The target was a Rap1a immunity protein domain-containing protein from Bacteroidota, possibly a single domain of it.

Target sequence: MKKLITIIVLTLCTSVTFAQDFSDLANQKLKKVDSYKPAETKVLECVNYLFETPFDKNDLNRAVAQAYIIQWMTGTPDHSFALDSNAMELTKGSTDLFALFMAAMTKVVLEQPNQKLSNEAIYKQAEALLVSYCSDSNNKLKPSKKIKKLIKATE

Starting nanobody, numbered sequentially rather than by an antibody scheme: EVQLVESGGGLVQPGGSLTLSCAASGFDVRFYVMAWYRQAPGKKRELVAGIVFFGVTKYMDSVKGRFTISRDNAKNSVYLQMNSLRAEDTAVYYCARNYLLSFKYNEESYSWGQGTLVTVSS

Here is the predicted structure of the unmutated complex.
Amino acid sequence: MKKLITIIVLTLCTSVTFAQDFSDLANQKLKKVDSYKPAETKVLECVNYLFETPFDKNDLNRAVAQAYIIQWMTGTPDHSFALDSNAMELTKGSTDLFALFMAAMTKVVLEQPNQKLSNEAIYKQAEALLVSYCSDSNNKLKPSKKIKKLIKATE
Amino acid sequence: EVQLVESGGGLVQPGGSLTLSCAASGFDVRFYVMAWYRQAPGKKRELVAGIVFFGVTKYMDSVKGRFTISRDNAKNSVYLQMNSLRAEDTAVYYCARNYLLSFKYNEESYSWGQGTLVTVSS
Repeated sequence: MKKLITIIVLTLCTSVTFAQDFSDLANQKLKKVDSYKPAETKVLECVNYLFETPFDKNDLNRAVAQAYIIQWMTGTPDHSFALDSNAMELTKGSTDLFALFMAAMTKVVLEQPNQKLSNEAIYKQAEALLVSYCSDSNNKLKPSKKIKKLIKATE
Repeated sequence: EVQLVESGGGLVQPGGSLTLSCAASGFDVRFYVMAWYRQAPGKKRELVAGIVFFGVTKYMDSVKGRFTISRDNAKNSVYLQMNSLRAEDTAVYYCARNYLLSFKYNEESYSWGQGTLVTVSS
């Protein structure tokens, strides 16, 4: 009895996958004060790409996304991001951990647009995001000693 | 403690070139906003160029295409290459570090060097 319908559904589910492509952002400059707020949607897309995909130092899409996030962070009039000794200890001079921590701070702020978060609250939530990312071995990002301790403390 | 030591200033003719250097200590230049500011007589201090993580840069409009900011992570140093110099580039140039992730001036968040004088004159 009628087995043709199953095949059609499977084929359709696999044909609509679009890879993220941030190549257009490599040449985009945020210059005007009023350009930063509209850019927040794309910035959050970049942030989510970084946290939803495994670390890969050769992934040019990650490199472009990270540069765009940093351009936005340094110019936005609506947010301020402090770098303190806690962030430096957490990332222990690793450029890869540091870059993802900056994206984590951005994620925390952009996903809570109706809240005024203290620097401490931003740090703690960004720390948790970075620790969670490193705790999943499929993400292939080497944790710092501090992050290893934090992973162990939650087990 | 944070220390920033500028060098390389001097007298140069219009159209000439000069390289400013900033040796940093007490922190890693890779992870902070680093900037060159300048102050001409009777004028406010203004951003000339900035650099941050991943090589993201910002330039004031009047220096774009003439000046290049760079850093040498091994020497923990930041540079300003100044080409096609003009009389209006005459100023004291300051190396600065911002602990905020911002190129905007904030008197409370910047650490400053002592400055190096650049004079562009015939």

All structures and outcomes here are computed predictions, not laboratory measurements.

## Round 1: Ser102 to Leu

The starting nanobody served as the baseline. Its CDR3 residue Ser102, which only grazed target Thr74, was mutated to Leu. This was predicted to weaken binding greatly, and Ser stayed. Leucine merely brushed target Thr74 and Ser80, while binder Tyr99 lost its packing on target Ala82. The added bulk may have shifted the loop without finding a pocket.

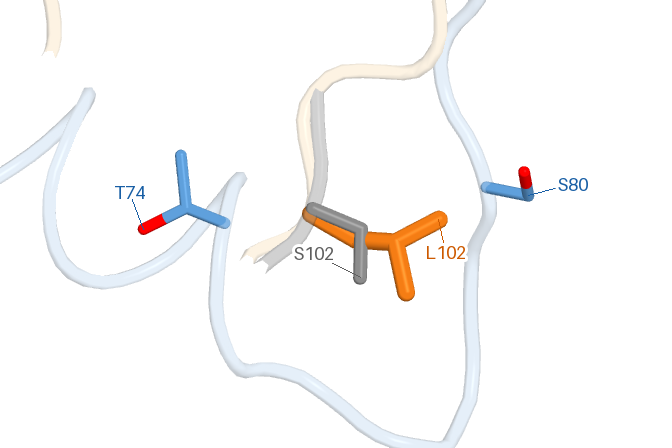
Ser102 to Leu beside target Thr74 and Ser80, with the old side chain gray, the new one orange and target residues blue. Throughout, dashed lines are the polar contacts of just the one model drawn; the description keeps to bonds found in a majority of the models.

## Round 2: Tyr99 to Lys

Tyr99 in CDR3 rested on target Ala82 and shared a backbone hydrogen bond with target Leu83. Mutation to Lys left predicted binding about the same and was not kept. The packing disappeared but the hydrogen bond survived, suggesting that the backbone mattered more than the ring.

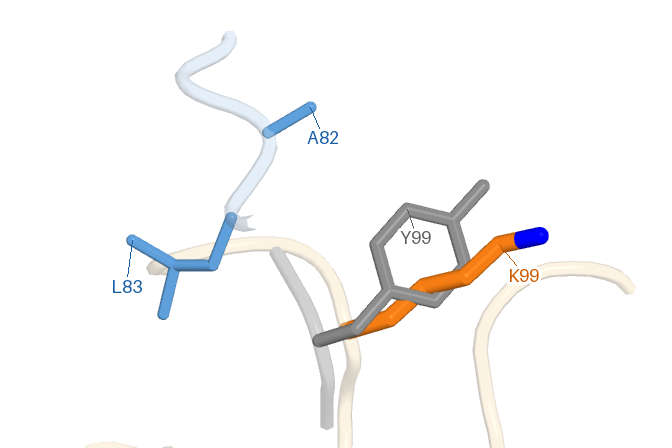
Tyr99 to Lys, with target Ala82 and Leu83.

## Round 3: Leu100 to Lys

The next binder residue, Leu100, also lay against target Ala82. Lys in its place made little difference to predicted binding, so the baseline stood. Lysine only skimmed target Ser80, Phe81 and Ala82, and binder Phe103 lost its backbone hydrogen bond to target Thr74. Close hydrophobic packing at position 100 therefore seemed dispensable.

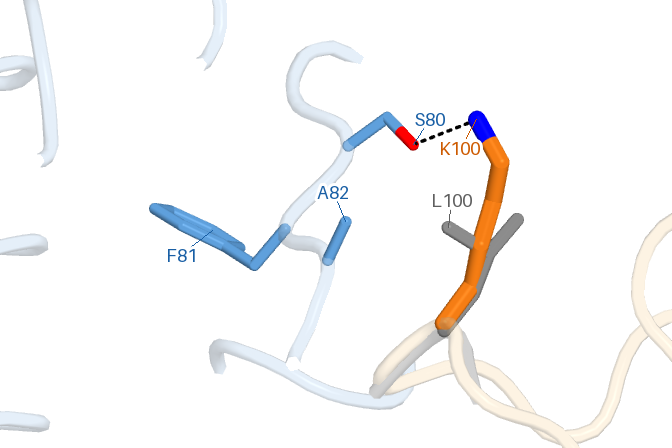
Leu100 to Lys, with target Ser80, Phe81 and Ala82.

## Round 4: Leu101 to Thr

Leu101 in CDR3 sat among target Met73, Thr74, Phe81, Leu83 and Met102, its backbone hydrogen-bonded to that of Phe81. Mutation to Thr was predicted to weaken binding sharply and was rejected. The variant could not be placed reliably on the target. A hydroxyl group probably paid a high price for leaving water in such nonpolar surroundings.

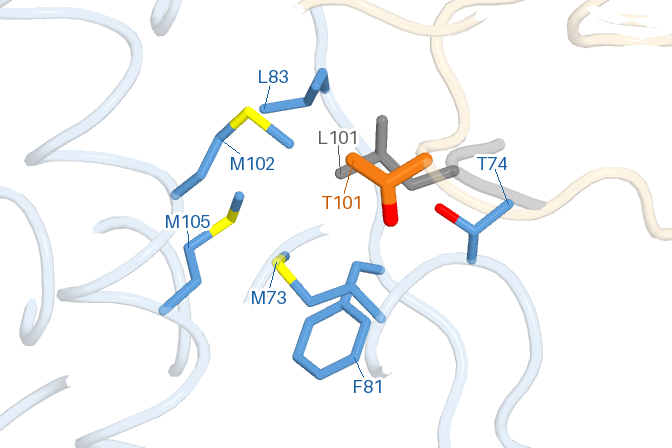
Leu101 to Thr, with target Met73, Thr74, Phe81, Leu83, Met102 and Met105.

## Round 5: Positions 53, 54 and 101

Phe53 to Gln and Phe54 to Pro in CDR2 were combined with Leu101 to Lys. Phe53 had contacted target Ile70, Thr95, Phe98 and Ala99, Phe54 had covered target Gln66, Ala67, Ile70 and Ala99, and Leu101 had occupied its nonpolar pocket.

Predicted binding became far weaker, and the set was dropped. No dependable arrangement of the complex emerged. Removing two aromatic rings and putting a charge in the pocket could each have hurt, but their effects were inseparable.

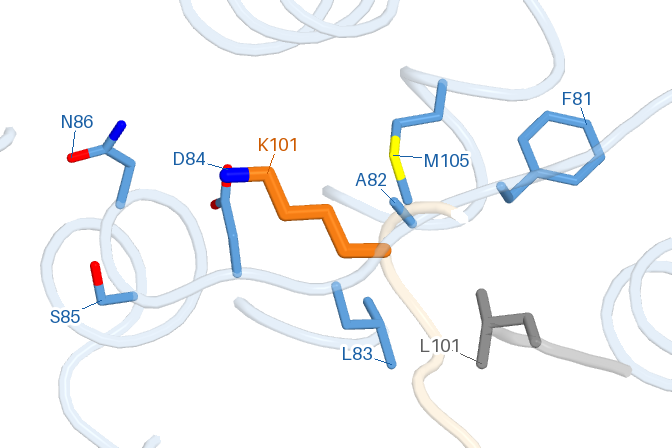
Leu101 to Lys, overlaid on the baseline pose, with target Phe81 through Asn86 and Met105.

## Round 6: Positions 53, 56 and 102

This round joined Phe53 to Tyr, Val56 to Thr and Ser102 to Leu. Phe53 had lain on the patch around target Phe98, Val56 in CDR2 had met target Ala67, Ile70 and Gln71, and Ser102 had grazed target Thr74.

The combination was predicted to weaken binding severely and was discarded. Its position on the target was uncertain. Ser102 to Leu had already been costly alone, so the result said little about the two new hydroxyl groups.

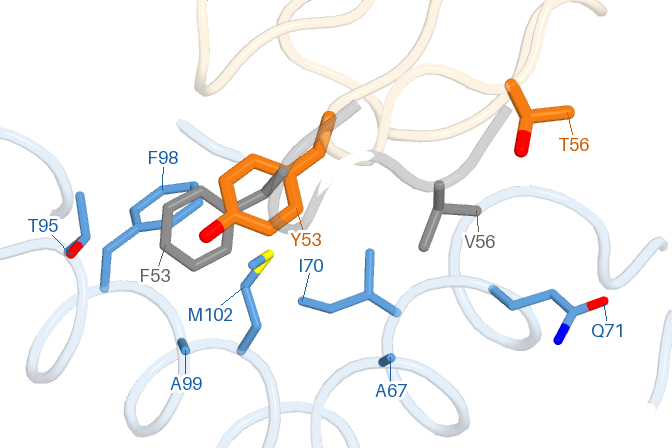
Phe53 to Tyr and Val56 to Thr, with target Ala67, Ile70, Gln71, Thr95, Phe98, Ala99 and Met102.

## Round 7: Val56 to Tyr

Binder Val56, seated against target Ala67, Ile70 and Gln71, became Tyr. Predicted binding was essentially unchanged, and Val remained. Tyrosine packed against Gln71 alone, and binder Leu101 eased away from target Phe81. The site apparently tolerated a large ring without rewarding it.

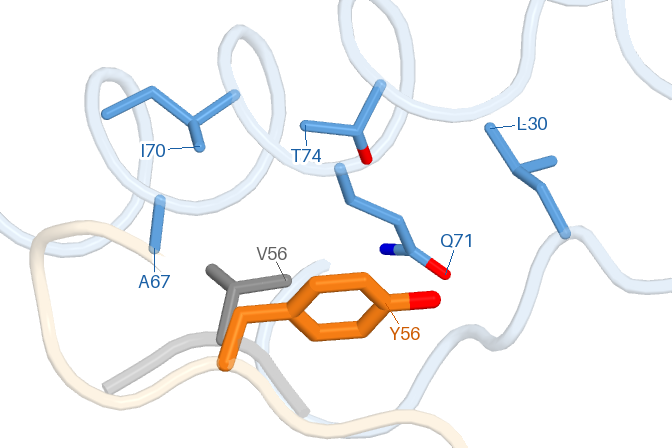
Val56 to Tyr, with target Leu30, Ala67, Ile70, Gln71 and Thr74.

## Round 8: Tyr99 to Asp

Binder Tyr99, with its packing on target Ala82 and backbone bond to target Leu83, was mutated to Asp. The mutation was predicted to strengthen binding and entered the baseline.

Aspartate retained only the hydrogen bond, and binder Leu101 stopped packing on target Phe81, so the contacts did not explain the gain. Since Lys had kept the same bond without benefit, the shorter side chain or negative charge may have helped.

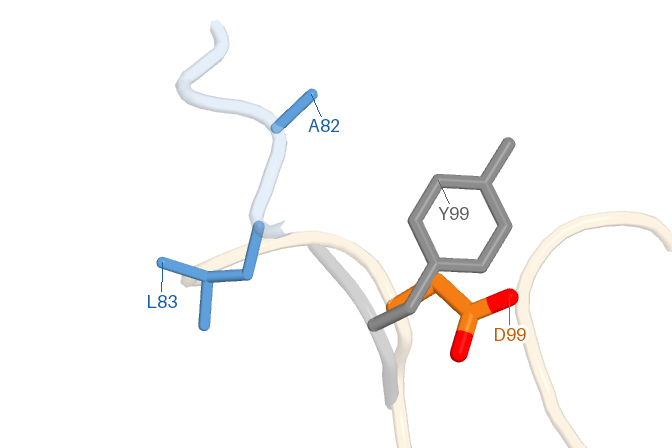
Tyr99 to Asp, with target Ala82 and Leu83.

## Round 9: Leu101 to Ser

Binder Leu101 now contacted target Met73, Thr74 and Leu83 and kept its backbone bond to target Phe81. With Ser substituted, predicted binding fell steeply, and Leu stayed. No trustworthy binding geometry was found. As with Thr, a small polar side chain probably suited the hydrophobic pocket poorly.

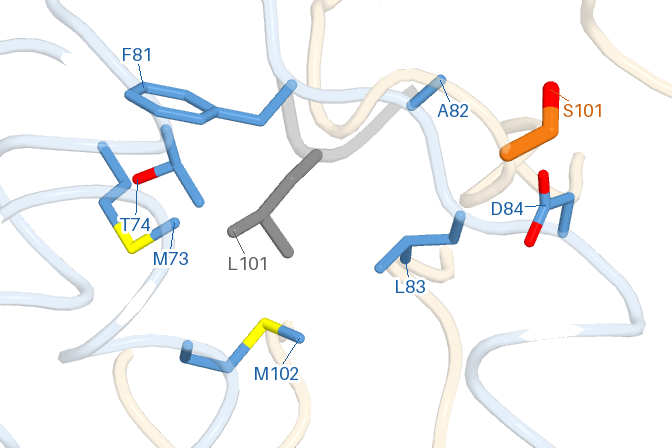
Leu101 to Ser, overlaid on the baseline pose, with target Met73, Thr74, Phe81 through Asp84 and Met102.

## Round 10: Val52 to Ile

Val52 in CDR2, which lay against target Ile70 and Thr74, was lengthened to Ile. This was predicted to weaken binding and was not adopted. Isoleucine kept the Thr74 contact but lost Ile70, although binder Phe53 gained packing on target Met102. The extra methylene group may have disturbed a close fit.

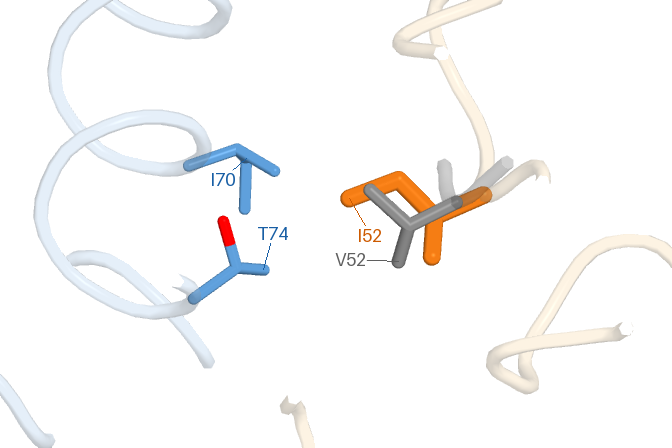
Val52 to Ile, with target Ile70 and Thr74.

## Round 11: Phe103 to Tyr

Phe103 in CDR3 engaged target Thr74 through both packing and a backbone hydrogen bond. Mutation to Tyr weakened predicted binding, so Phe was retained. Both interactions persisted, and binder Phe53 and Leu101 even gained contact with target Met102. The contacts offered no explanation, though the added hydroxyl might have lacked a partner.

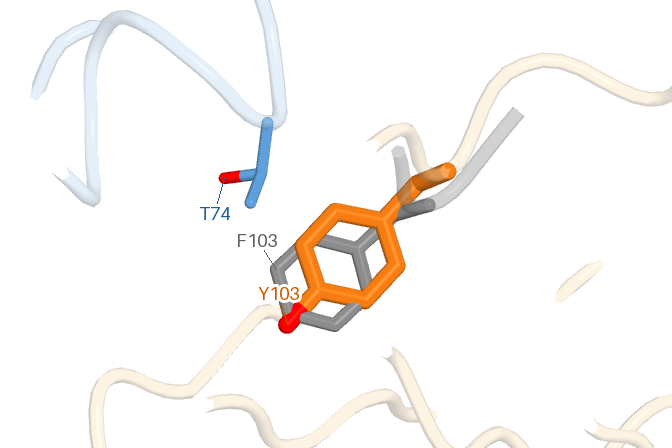
Phe103 to Tyr, with target Thr74.

## Round 12: Positions 30, 53 and 101

Arg30 to Tyr in CDR1 accompanied Phe53 to Val and Leu101 to Pro. Arg30 had just reached target Thr95, Phe53 had rested on target Thr95, Phe98 and Ala99, and Leu101 had filled its pocket while bonding to target Phe81.

A large loss of binding was predicted, and the baseline was kept. The complex was too uncertain for contacts to be read. Proline, which restricts the backbone and lacks an amide hydrogen, was a plausible cause, but it was not tested alone.

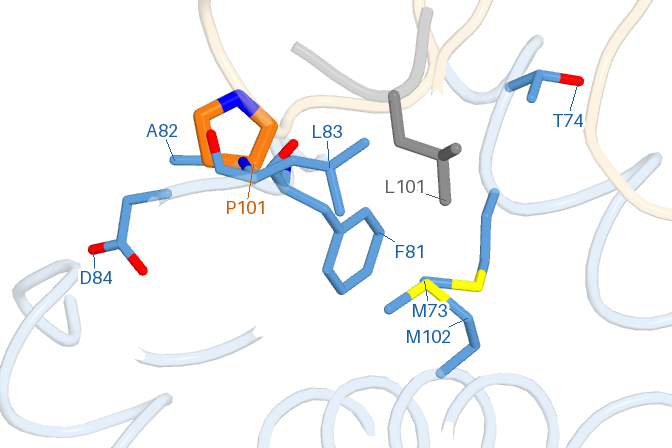
Leu101 to Pro, overlaid on the baseline pose, with target Met73, Thr74, Phe81 through Asp84 and Met102.

## Round 13: Leu101 to Val

Binder Leu101, still against target Met73, Thr74 and Leu83 and bonded to target Phe81, became Val. Binding was predicted to strengthen, and Val101 joined Asp99 in the baseline.

Valine preserved the backbone bond and packed against target Met73, Phe81, Leu83 and Met102, giving up Thr74. Its compact branch may have fitted the nonpolar part of the pocket more closely. Val and Thr have nearly the same shape, so their opposite outcomes pointed to polarity, although they were tested on different baselines.

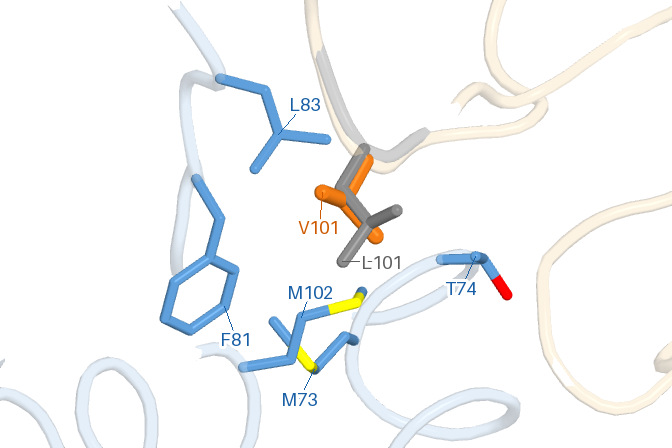
Leu101 to Val, with target Met73, Thr74, Phe81, Leu83 and Met102.

## Round 14: Positions 31, 54 and 104

The mutations were Phe31 to Gly in CDR1, Phe54 to Leu in CDR2 and Lys104 to Thr in CDR3. Phe31 had spanned target Met88, Gly93, Ser94, Thr95 and Phe98. Phe54 had contacted target Gln66, Ala67 and Ala99, while Lys104 had brushed target Pro77.

Together they were predicted to weaken binding greatly, and none was kept. Gly31 made only glancing contact with target Leu83, Met88 and Phe98, Leu54 lay against target Gln66 and Ile70, and Thr104 grazed target Thr74. Lost aromatic surface was a likely cause, though no single mutation could be blamed.

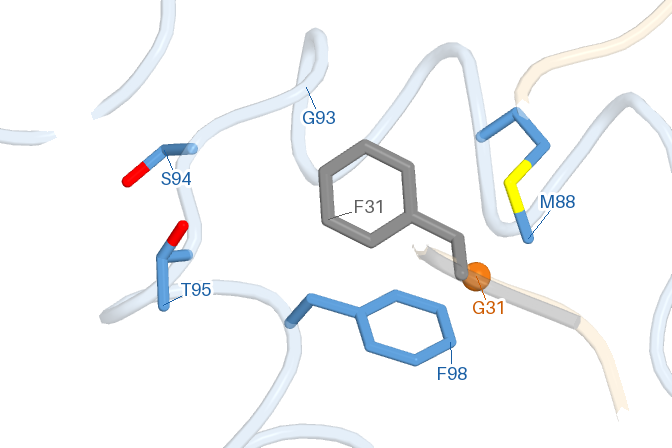
Phe31 to Gly, with target Met88, Gly93, Ser94, Thr95 and Phe98.

## Round 15: Positions 31, 53 and 109

Phe31 to Tyr came with Phe53 to Met and, in CDR3, Ser109 to Thr. Phe31 had covered the patch around target Met88 and Phe98, Phe53 had met target Thr95, Phe98 and Ala99, and Ser109 had made no lasting contact.

This set was predicted to strengthen binding, and all three mutations entered the baseline. Tyr31 rested on target Met88, Thr95 and Phe98, and Met53 on Phe98 alone, while Thr109 had no consistent partner. Binder Tyr32 gained packing on target Leu83, and binder Val52 lost it on target Thr74. The loops may have settled more favorably, but the contacts did not clearly explain the gain or assign it to one mutation.

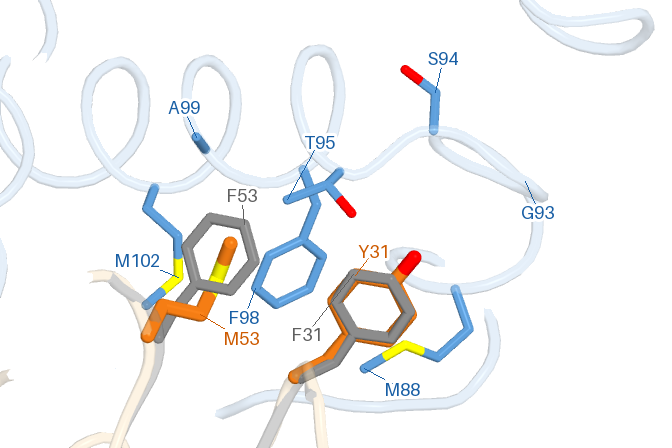
Phe31 to Tyr and Phe53 to Met, with target Met88, Gly93 through Thr95, Phe98, Ala99 and Met102.

## Round 16: Val101 to Leu

Binder Val101, nestled among target Met73, Phe81, Leu83 and Met102, was returned to Leu. Predicted binding held about level, and Val stayed. Leucine contacted target Met73, Thr74 and Leu83 and preserved the backbone bond to Phe81. Both aliphatic residues evidently fitted, and valine's earlier advantage may have depended on the surrounding sequence.

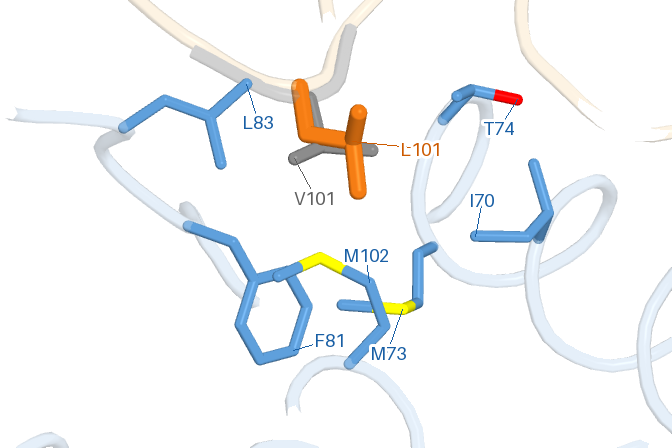
Val101 to Leu, with target Ile70, Met73, Thr74, Phe81, Leu83 and Met102.

## What the predictions favored

The best design came from round 15 and carried Phe31 to Tyr, Phe53 to Met, Tyr99 to Asp, Leu101 to Val and Ser109 to Thr. It was predicted to bind far more strongly than the starting nanobody, through a confidently modelled interface.

Final sequence: EVQLVESGGGLVQPGGSLTLSCAASGFDVRYYVMAWYRQAPGKKRELVAGIVMFGVTKYMDSVKGRFTISRDNAKNSVYLQMNSLRAEDTAVYYCARNDLVSFKYNEETYSWGQGTLVTVSS

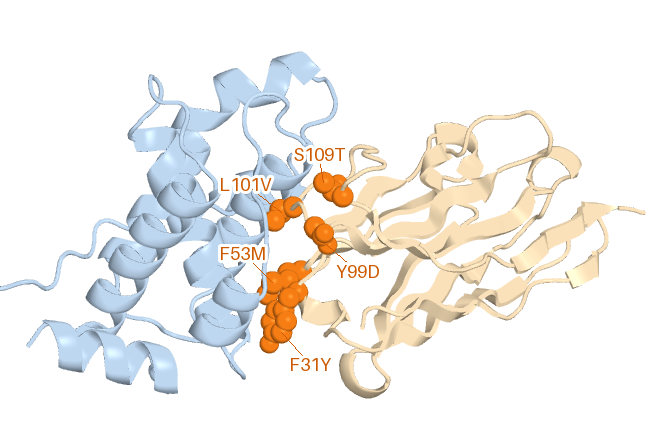
The final complex, with the target pale blue, the binder pale orange and side chains that differ from the start as orange spheres.

Most clearly, the predictions favored Val or Leu at binder position 101, in the pocket lined by target Met73, Phe81, Leu83 and Met102. Backbone hydrogen bonds from binder positions 99, 101 and 103 tied CDR3 to target Leu83, Phe81 and Thr74, respectively. Asp was preferred at 99 and Phe at 103, while 100 tolerated Lys.

The other loops supplied broad hydrophobic contact. The favored design placed aromatic Tyr31 and Tyr32 against target Met88, Met53 against target Phe98, and Val52, Phe54 and Val56 around target Ile70, with Tyr also tolerated at 56.

The predictions argued against polar residues at binder position 101, Leu at 102, and even the modest enlargements to Ile at 52 and Tyr at 103. Proline in the contact loops and loss of the rings at 31 and 54 also looked unfavorable, though that evidence came only from combined mutations.